A minibinder and its variants against a (2Fe-2S) ferredoxin

The starting design is a 64-residue minibinder that lays its first helix against a largely helical face of a (2Fe-2S) ferredoxin from Myxococcota.

Target: MRRFQILVCDGPSCGITHESDRLVTLLKAGIAADPELKTRCHVAAFNCFGRCSEGPNVFVRPLAPNEKGEDEPREVSGLGFYPGMTEEKVATILERHAGEGTPVAEWVEEY

Starting design: PMKRAFYRVILISVAKGLSPEEQLKEALRLAKEDGLSKEEGYILYRKLFPDFSEEEILREVSQL

Structure prediction before any mutation:
Amino acid sequence: MRRFQILVCDGPSCGITHESDRLVTLLKAGIAADPELKTRCHVAAFNCFGRCSEGPNVFVRPLAPNEKGEDEPREVSGLGFYPGMTEEKVATILERHAGEGTPVAEWVEEY
Amino acid sequence: PMKRAFYRVILISVAKGLSPEEQLKEALRLAKEDGLSKEEGYILYRKLFPDFSEEEILREVSQL
Repeated sequence: MRRFQILVCDGPSCGITHESDRLVTLLKAGIAADPELKTRCHVAAFNCFGRCSEGPNVFVRPLAPNEKGEDEPREVSGLGFYPGMTEEKVATILERHAGEGTPVAEWVEEY
Repeated sequence: PMKRAFYRVILISVAKGLSPEEQLKEALRLAKEDGLSKEEGYILYRKLFPDFSEEEILREVSQL
């Protein structure tokens, strides 16, 4: 029903992207393992959110019905920014935001 | 919470390269930590271990 794109900061302009590769691997593994998510949730890179010191950072946003979700969007805004991601937080974001459509209020920020 | 436990088992397994036996132990640990019911545990084990027989699943669930 609802489709989401999870954007991971991959900004060489920030100079700190080493943790983002691991985060992408974990996000993709969790999505691929869940038949309910693997067709509705996509991971893509985003150059820089401008908050690399708080990283690793992600942004979860809804996809329009005809939007593919594989491409980096030009710009992002709105409620869906998650600074300081951890493996434990990934699991919760997949369950609540990507899966149930409910932003994790304790952590989510407006971008 | 059952889906959170599901994702955590997957993520930990990938992050640490867990064997199937280690994955089974981790699944039990996380199911208990998250307070899953026997019904939720059944669904979790069915999702994680699709090759398990009904008897194997019920045996694991009995530990909750």

All structures and binding effects described here are computed, not measured.

The binder's Y7 sits among target residues G30, D34, L37, A91, L94 and E95, and hydrogen bonds to D34. Around it, binder F6, I10, L11 and V14 cover a mostly nonpolar surface that includes target L26, A29, A33 and V90. Binder K3 forms salt bridges with target D34 and E36, and binder R4 with target E88. Each round is compared with the working design, the best sequence so far.

Round 1 makes the substitution P1Y, which is predicted to be severely damaging. The binder's N-terminal proline only grazes target E95, and with tyrosine there the complex cannot be modelled reliably. So light a contact does not explain so large an effect.

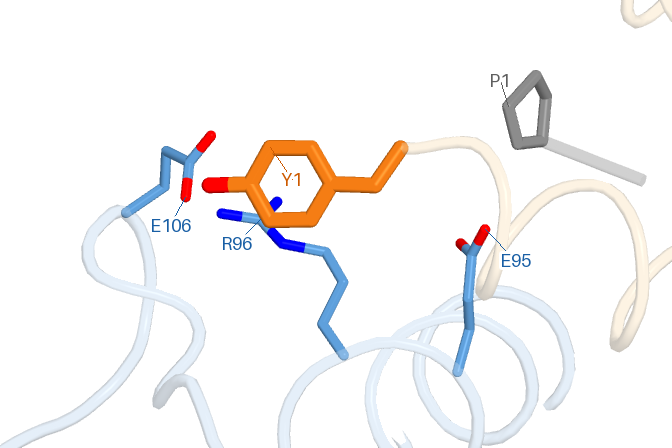
P1Y overlaid on the earlier pose near target E95, R96 and E106, with the old side chain gray, the new one orange and target residues blue. The close-ups each come from a single predicted structure, whose polar contacts are dashed; the description keeps to bonds found in a majority of the models.

Round 2 tries K47F, and this too is predicted to do heavy damage. K47 lies in the binder's third helix and has no lasting contact with the target, yet the variant's placement becomes uncertain. The contacts offer no explanation.

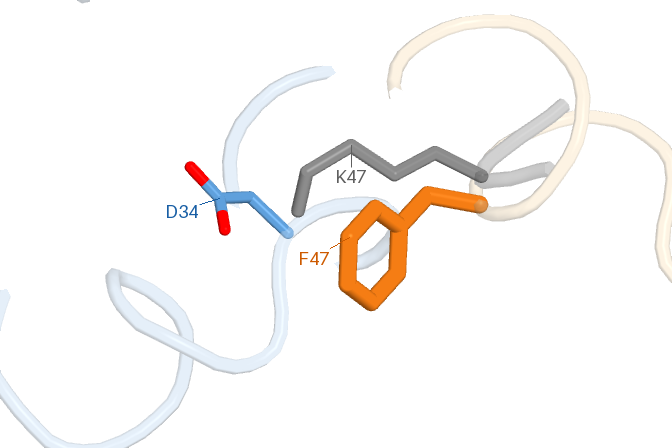
K47F overlaid on the earlier pose, with target D34.

Round 3 pairs F6V with I10E, a combination predicted to be very damaging. Binder F6 rests on target A33, and binder I10 on target A29 and A33; the variant has no dependable binding mode. Valine may cover too little, and glutamate brings a charge to alanines that cannot pair with it. Either could be responsible.

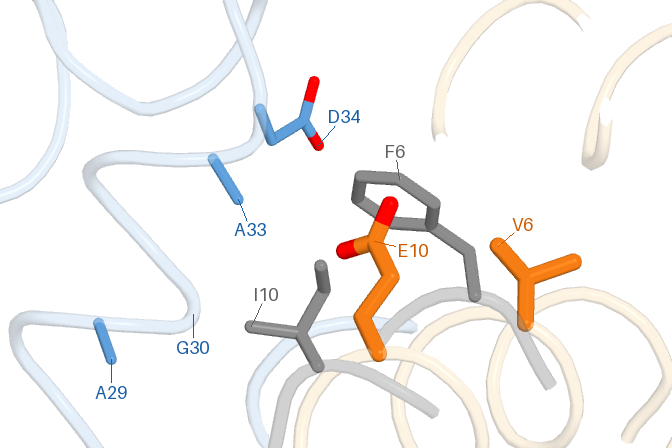
F6V and I10E overlaid on the earlier pose, beside target A29, G30, A33 and D34.

In round 4, R4F is predicted to be strongly damaging. Arginine makes a salt bridge to target E88 and a hydrogen bond to target T92. Phenylalanine can make neither, and its rigid ring may fit this spot poorly, which could be why the binder finds no clear position.

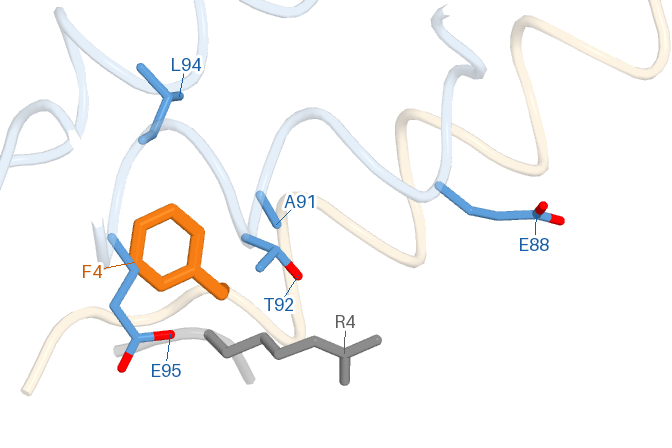
R4F with target E88, A91, T92 and E95.

Round 5 introduces L11W, with a severely damaging predicted effect. Leucine fits among target L26, E87, V90 and A91. Tryptophan is probably too bulky for that space, though the modelled complex is too uncertain to show it.

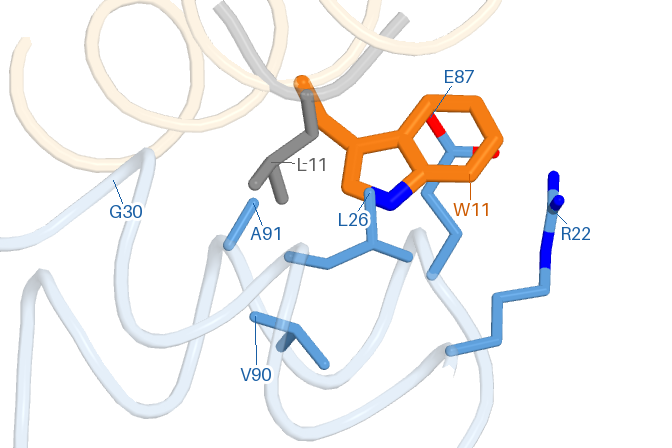
L11W overlaid on the earlier pose, among target L26, E87, V90 and A91.

R4P, in round 6, is predicted to be highly damaging. Proline cannot reproduce arginine's polar links to target E88 and T92, and no trustworthy arrangement emerges. Its constrained backbone may also disturb the start of the binding helix.

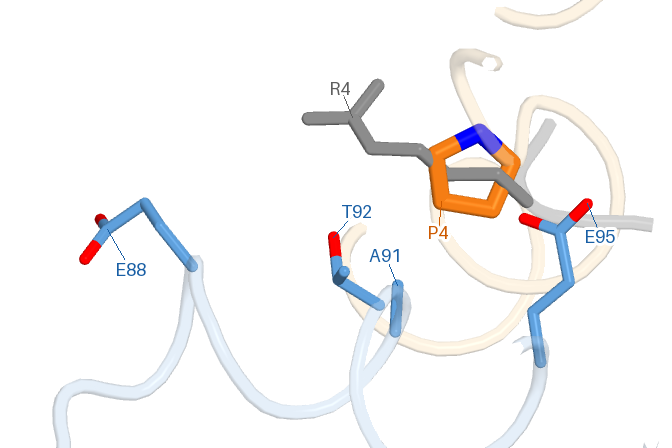
R4P with target E88, A91, T92 and E95.

Round 7 tests I10M, also predicted to be very damaging. Isoleucine lies against target A29 and A33, while the methionine variant cannot be placed with confidence. Both residues are hydrophobic, so this shallow patch may prefer a compact, branched side chain to a long, flexible one.

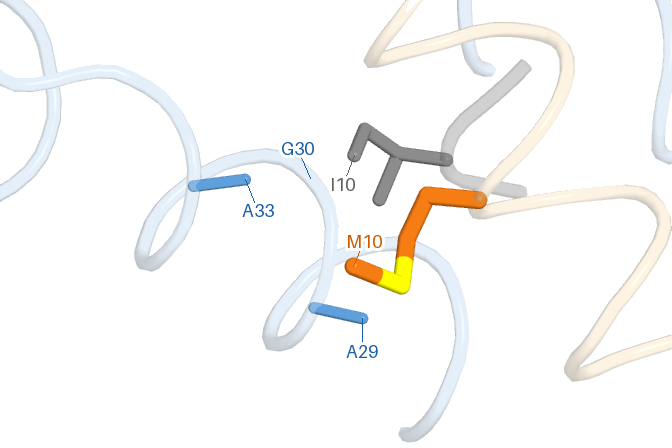
I10M facing target A29, G30 and A33.

Round 8 brings R8Y, which is predicted to be tolerated, with essentially no change. Arginine leans on target E88 and A91, and tyrosine keeps those contacts while also reaching target E87. The added contact brings no evident benefit, and the starting sequence remains the working design.

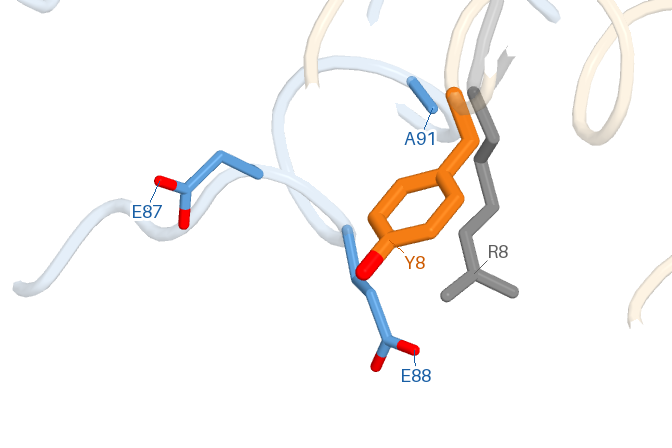
R8Y beside target E87, E88 and A91.

Round 9 combines R4S and Y7G, and the prediction is of severe damage. Glycine empties the site between target L37 and L94 and gives up the hydrogen bond to target D34, while serine cannot form the salt bridge to target E88. The binder's position becomes unclear, and the two effects cannot be separated.

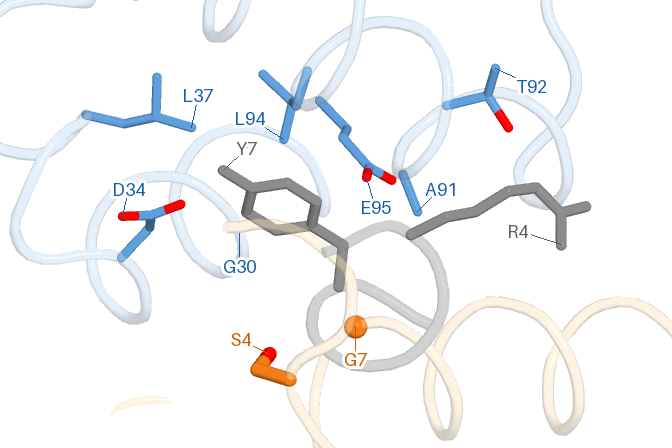
R4S and Y7G with target D34, L37, T92, L94 and E95.

In round 10, Y7V and I12N together are predicted to be strongly damaging. Valine lacks tyrosine's reach and its hydroxyl for target D34. Binder I12 has a backbone hydrogen bond with target E87, which asparagine could in principle keep, although it is less suited to a helix. Either change might account for the lack of a well-defined complex.

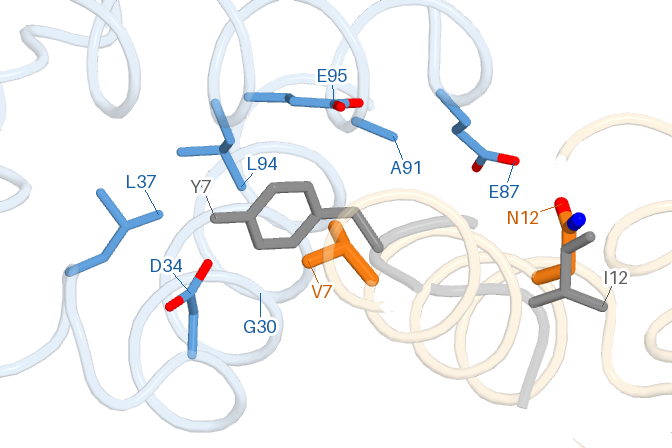
Y7V and I12N with target D34, L37, E87 and L94.

Round 11 makes L11V, which is predicted to be advantageous. Valine keeps leucine's contacts with target L26 and V90 and lets go of target E87 and A91. Elsewhere, binder A15 now meets target L26, while binder K3 no longer rests on target E95 and binder R4 loses its salt bridge to target E88. A smaller side chain may let this end of the helix settle closer, consistent with the tryptophan result. V11 enters the working design.

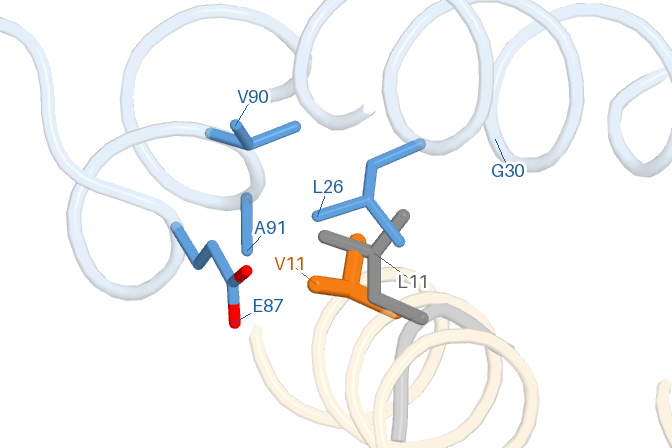
L11V among target L26, E87, V90 and A91.

For K3M in round 12, the predicted effect is again advantageous. Lysine's salt bridges to target D34 and E36 give way to a methionine that only brushes target D34 and E95. The contacts do not explain the gain, though exposed salt bridges often contribute little because water competes for both partners. M3 is carried forward.

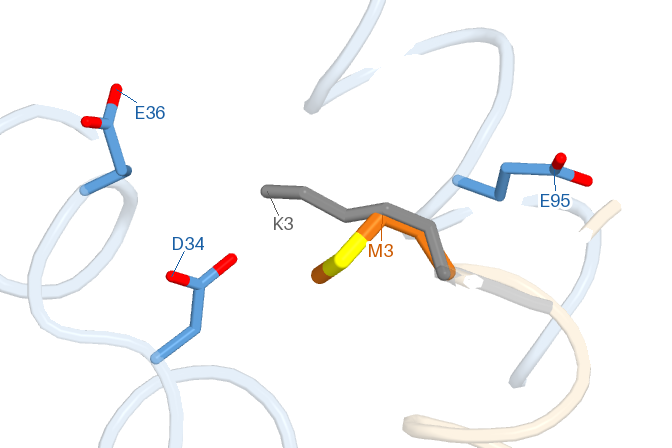
K3M near target D34, E36 and E95.

Round 13 joins R8F and V14L, and is predicted to be highly damaging. In the working design, binder R8 touches target A91, and binder V14 sits against target L26 and A29. The variant has no reliable placement. Leucine may crowd the target helix, or phenylalanine may be unsuited to the acidic surroundings of position 8.

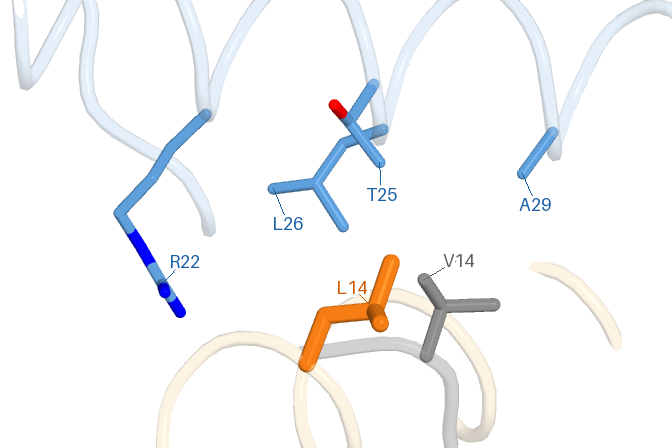
V14L facing target R22, T25, L26 and A29.

Round 14 tries Y7R, predicted to be severely damaging. Tyrosine offers a ring to target L37, A91 and L94 and a hydroxyl to target D34. Arginine might pair with the nearby acids, but no convincing complex results, possibly because its charge would lie against nonpolar side chains.

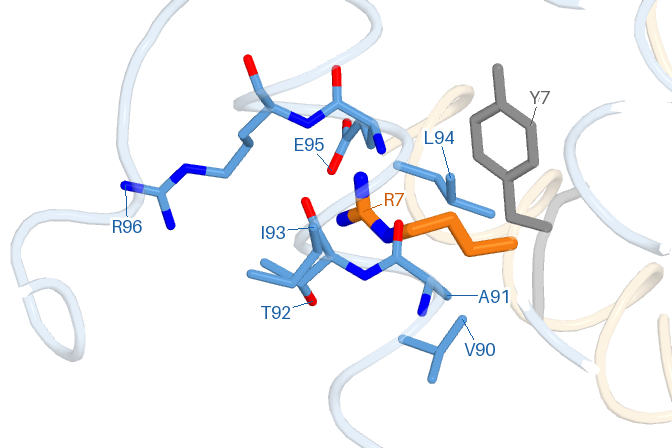
Y7R overlaid on the earlier pose, near target A91, L94 and E95.

In round 15, P1S and R4L are jointly predicted to be advantageous. Serine hydrogen bonds to target E95, which proline only skimmed. Leucine gives up arginine's hydrogen bond to target T92 and lies across target A91, T92 and E95. It may suit the site because it favors a helix and is less bulky than phenylalanine, but neither substitution can take the credit alone. Both join the working design.

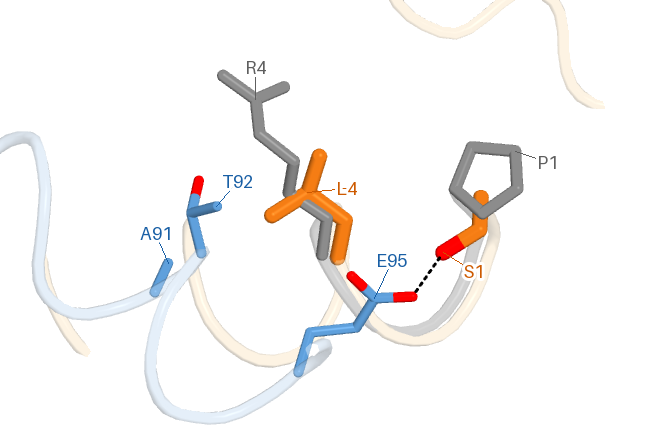
P1S and R4L with target A91, T92 and E95.

Round 16 applies M3K and L4R, restoring two starting residues, and is predicted to be damaging. Lysine makes only glancing contact with target E36 and E95, without its former salt bridges. Arginine touches target E95 but loses leucine's coverage of target A91 and T92. Uncharged side chains seem to suit this pair of positions better, and M3 and L4 stay.

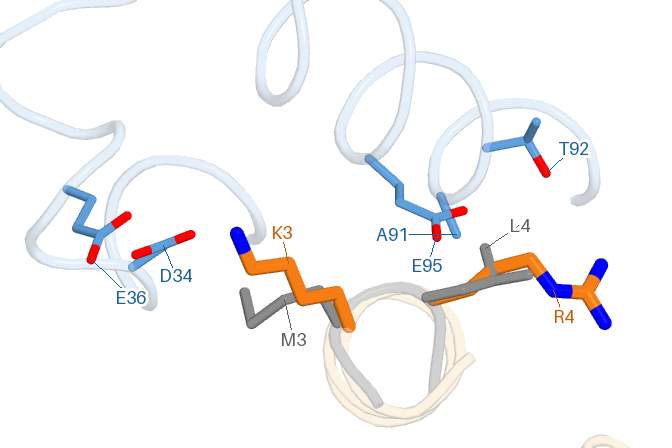
M3K and L4R near target D34, E36, A91, T92 and E95.

Round 17 tests R8F alone, and it is predicted to be very damaging. Arginine rests on target A91, whereas the variant's position cannot be established. R8F may therefore have been enough to cause the round 13 result. The tolerated tyrosine differs only by a hydroxyl, suggesting that a polar tip matters beside target E87 and E88, although it was tested in an earlier sequence.

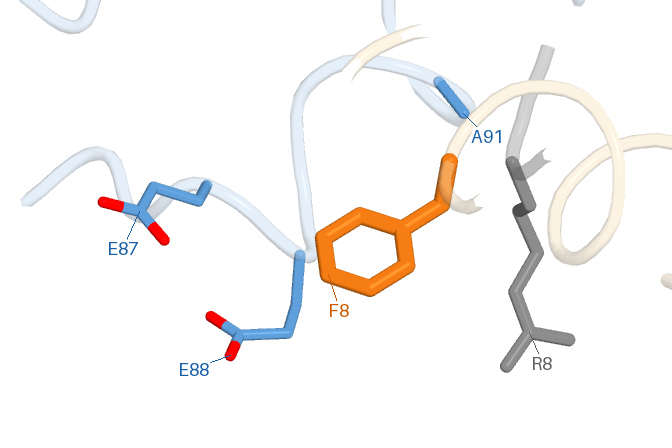
R8F beside target E87, E88 and A91.

The best design overall is the one from round 15, which carries P1S, K3M, R4L and L11V. It is predicted to bind far better than the start, and its interface is modelled with confidence.

Final design: SMMLAFYRVIVISVAKGLSPEEQLKEALRLAKEDGLSKEEGYILYRKLFPDFSEEEILREVSQL

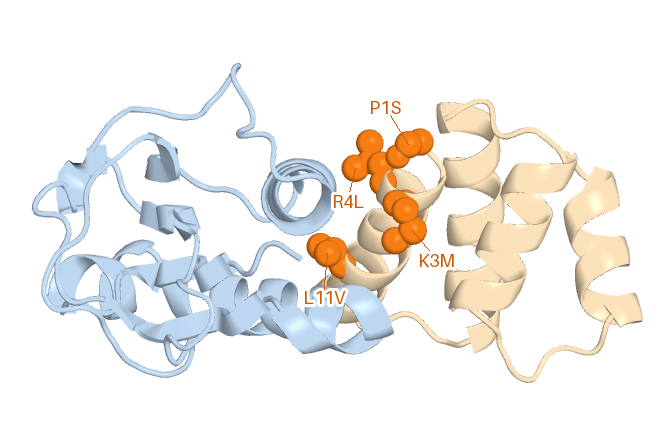
The final complex, with the target pale blue, the binder pale orange and the side chains that differ from the start as orange spheres.

Against this target, the predictions favor a helix centered on binder Y7, with its ring against target L37, A91 and L94 and its hydroxyl bonded to target D34. The surface formed by target L26, A29, A33 and V90 is best matched by binder F6 and the compact hydrophobic residues I10, V11, V14 and A15, the last also making a backbone hydrogen bond to target R22. Near target E95, they favor the uncharged set of binder S1, M3 and L4, despite the surrounding acids. Binder position 8 appears to need a polar tip, as in arginine or tyrosine.

On the binder, the predictions argue against replacing Y7, and against tryptophan at 11, methionine at 10, phenylalanine at 4 or 8, and proline at 4. They also disfavor tyrosine at 1 and phenylalanine at 47, for reasons the contacts do not reveal.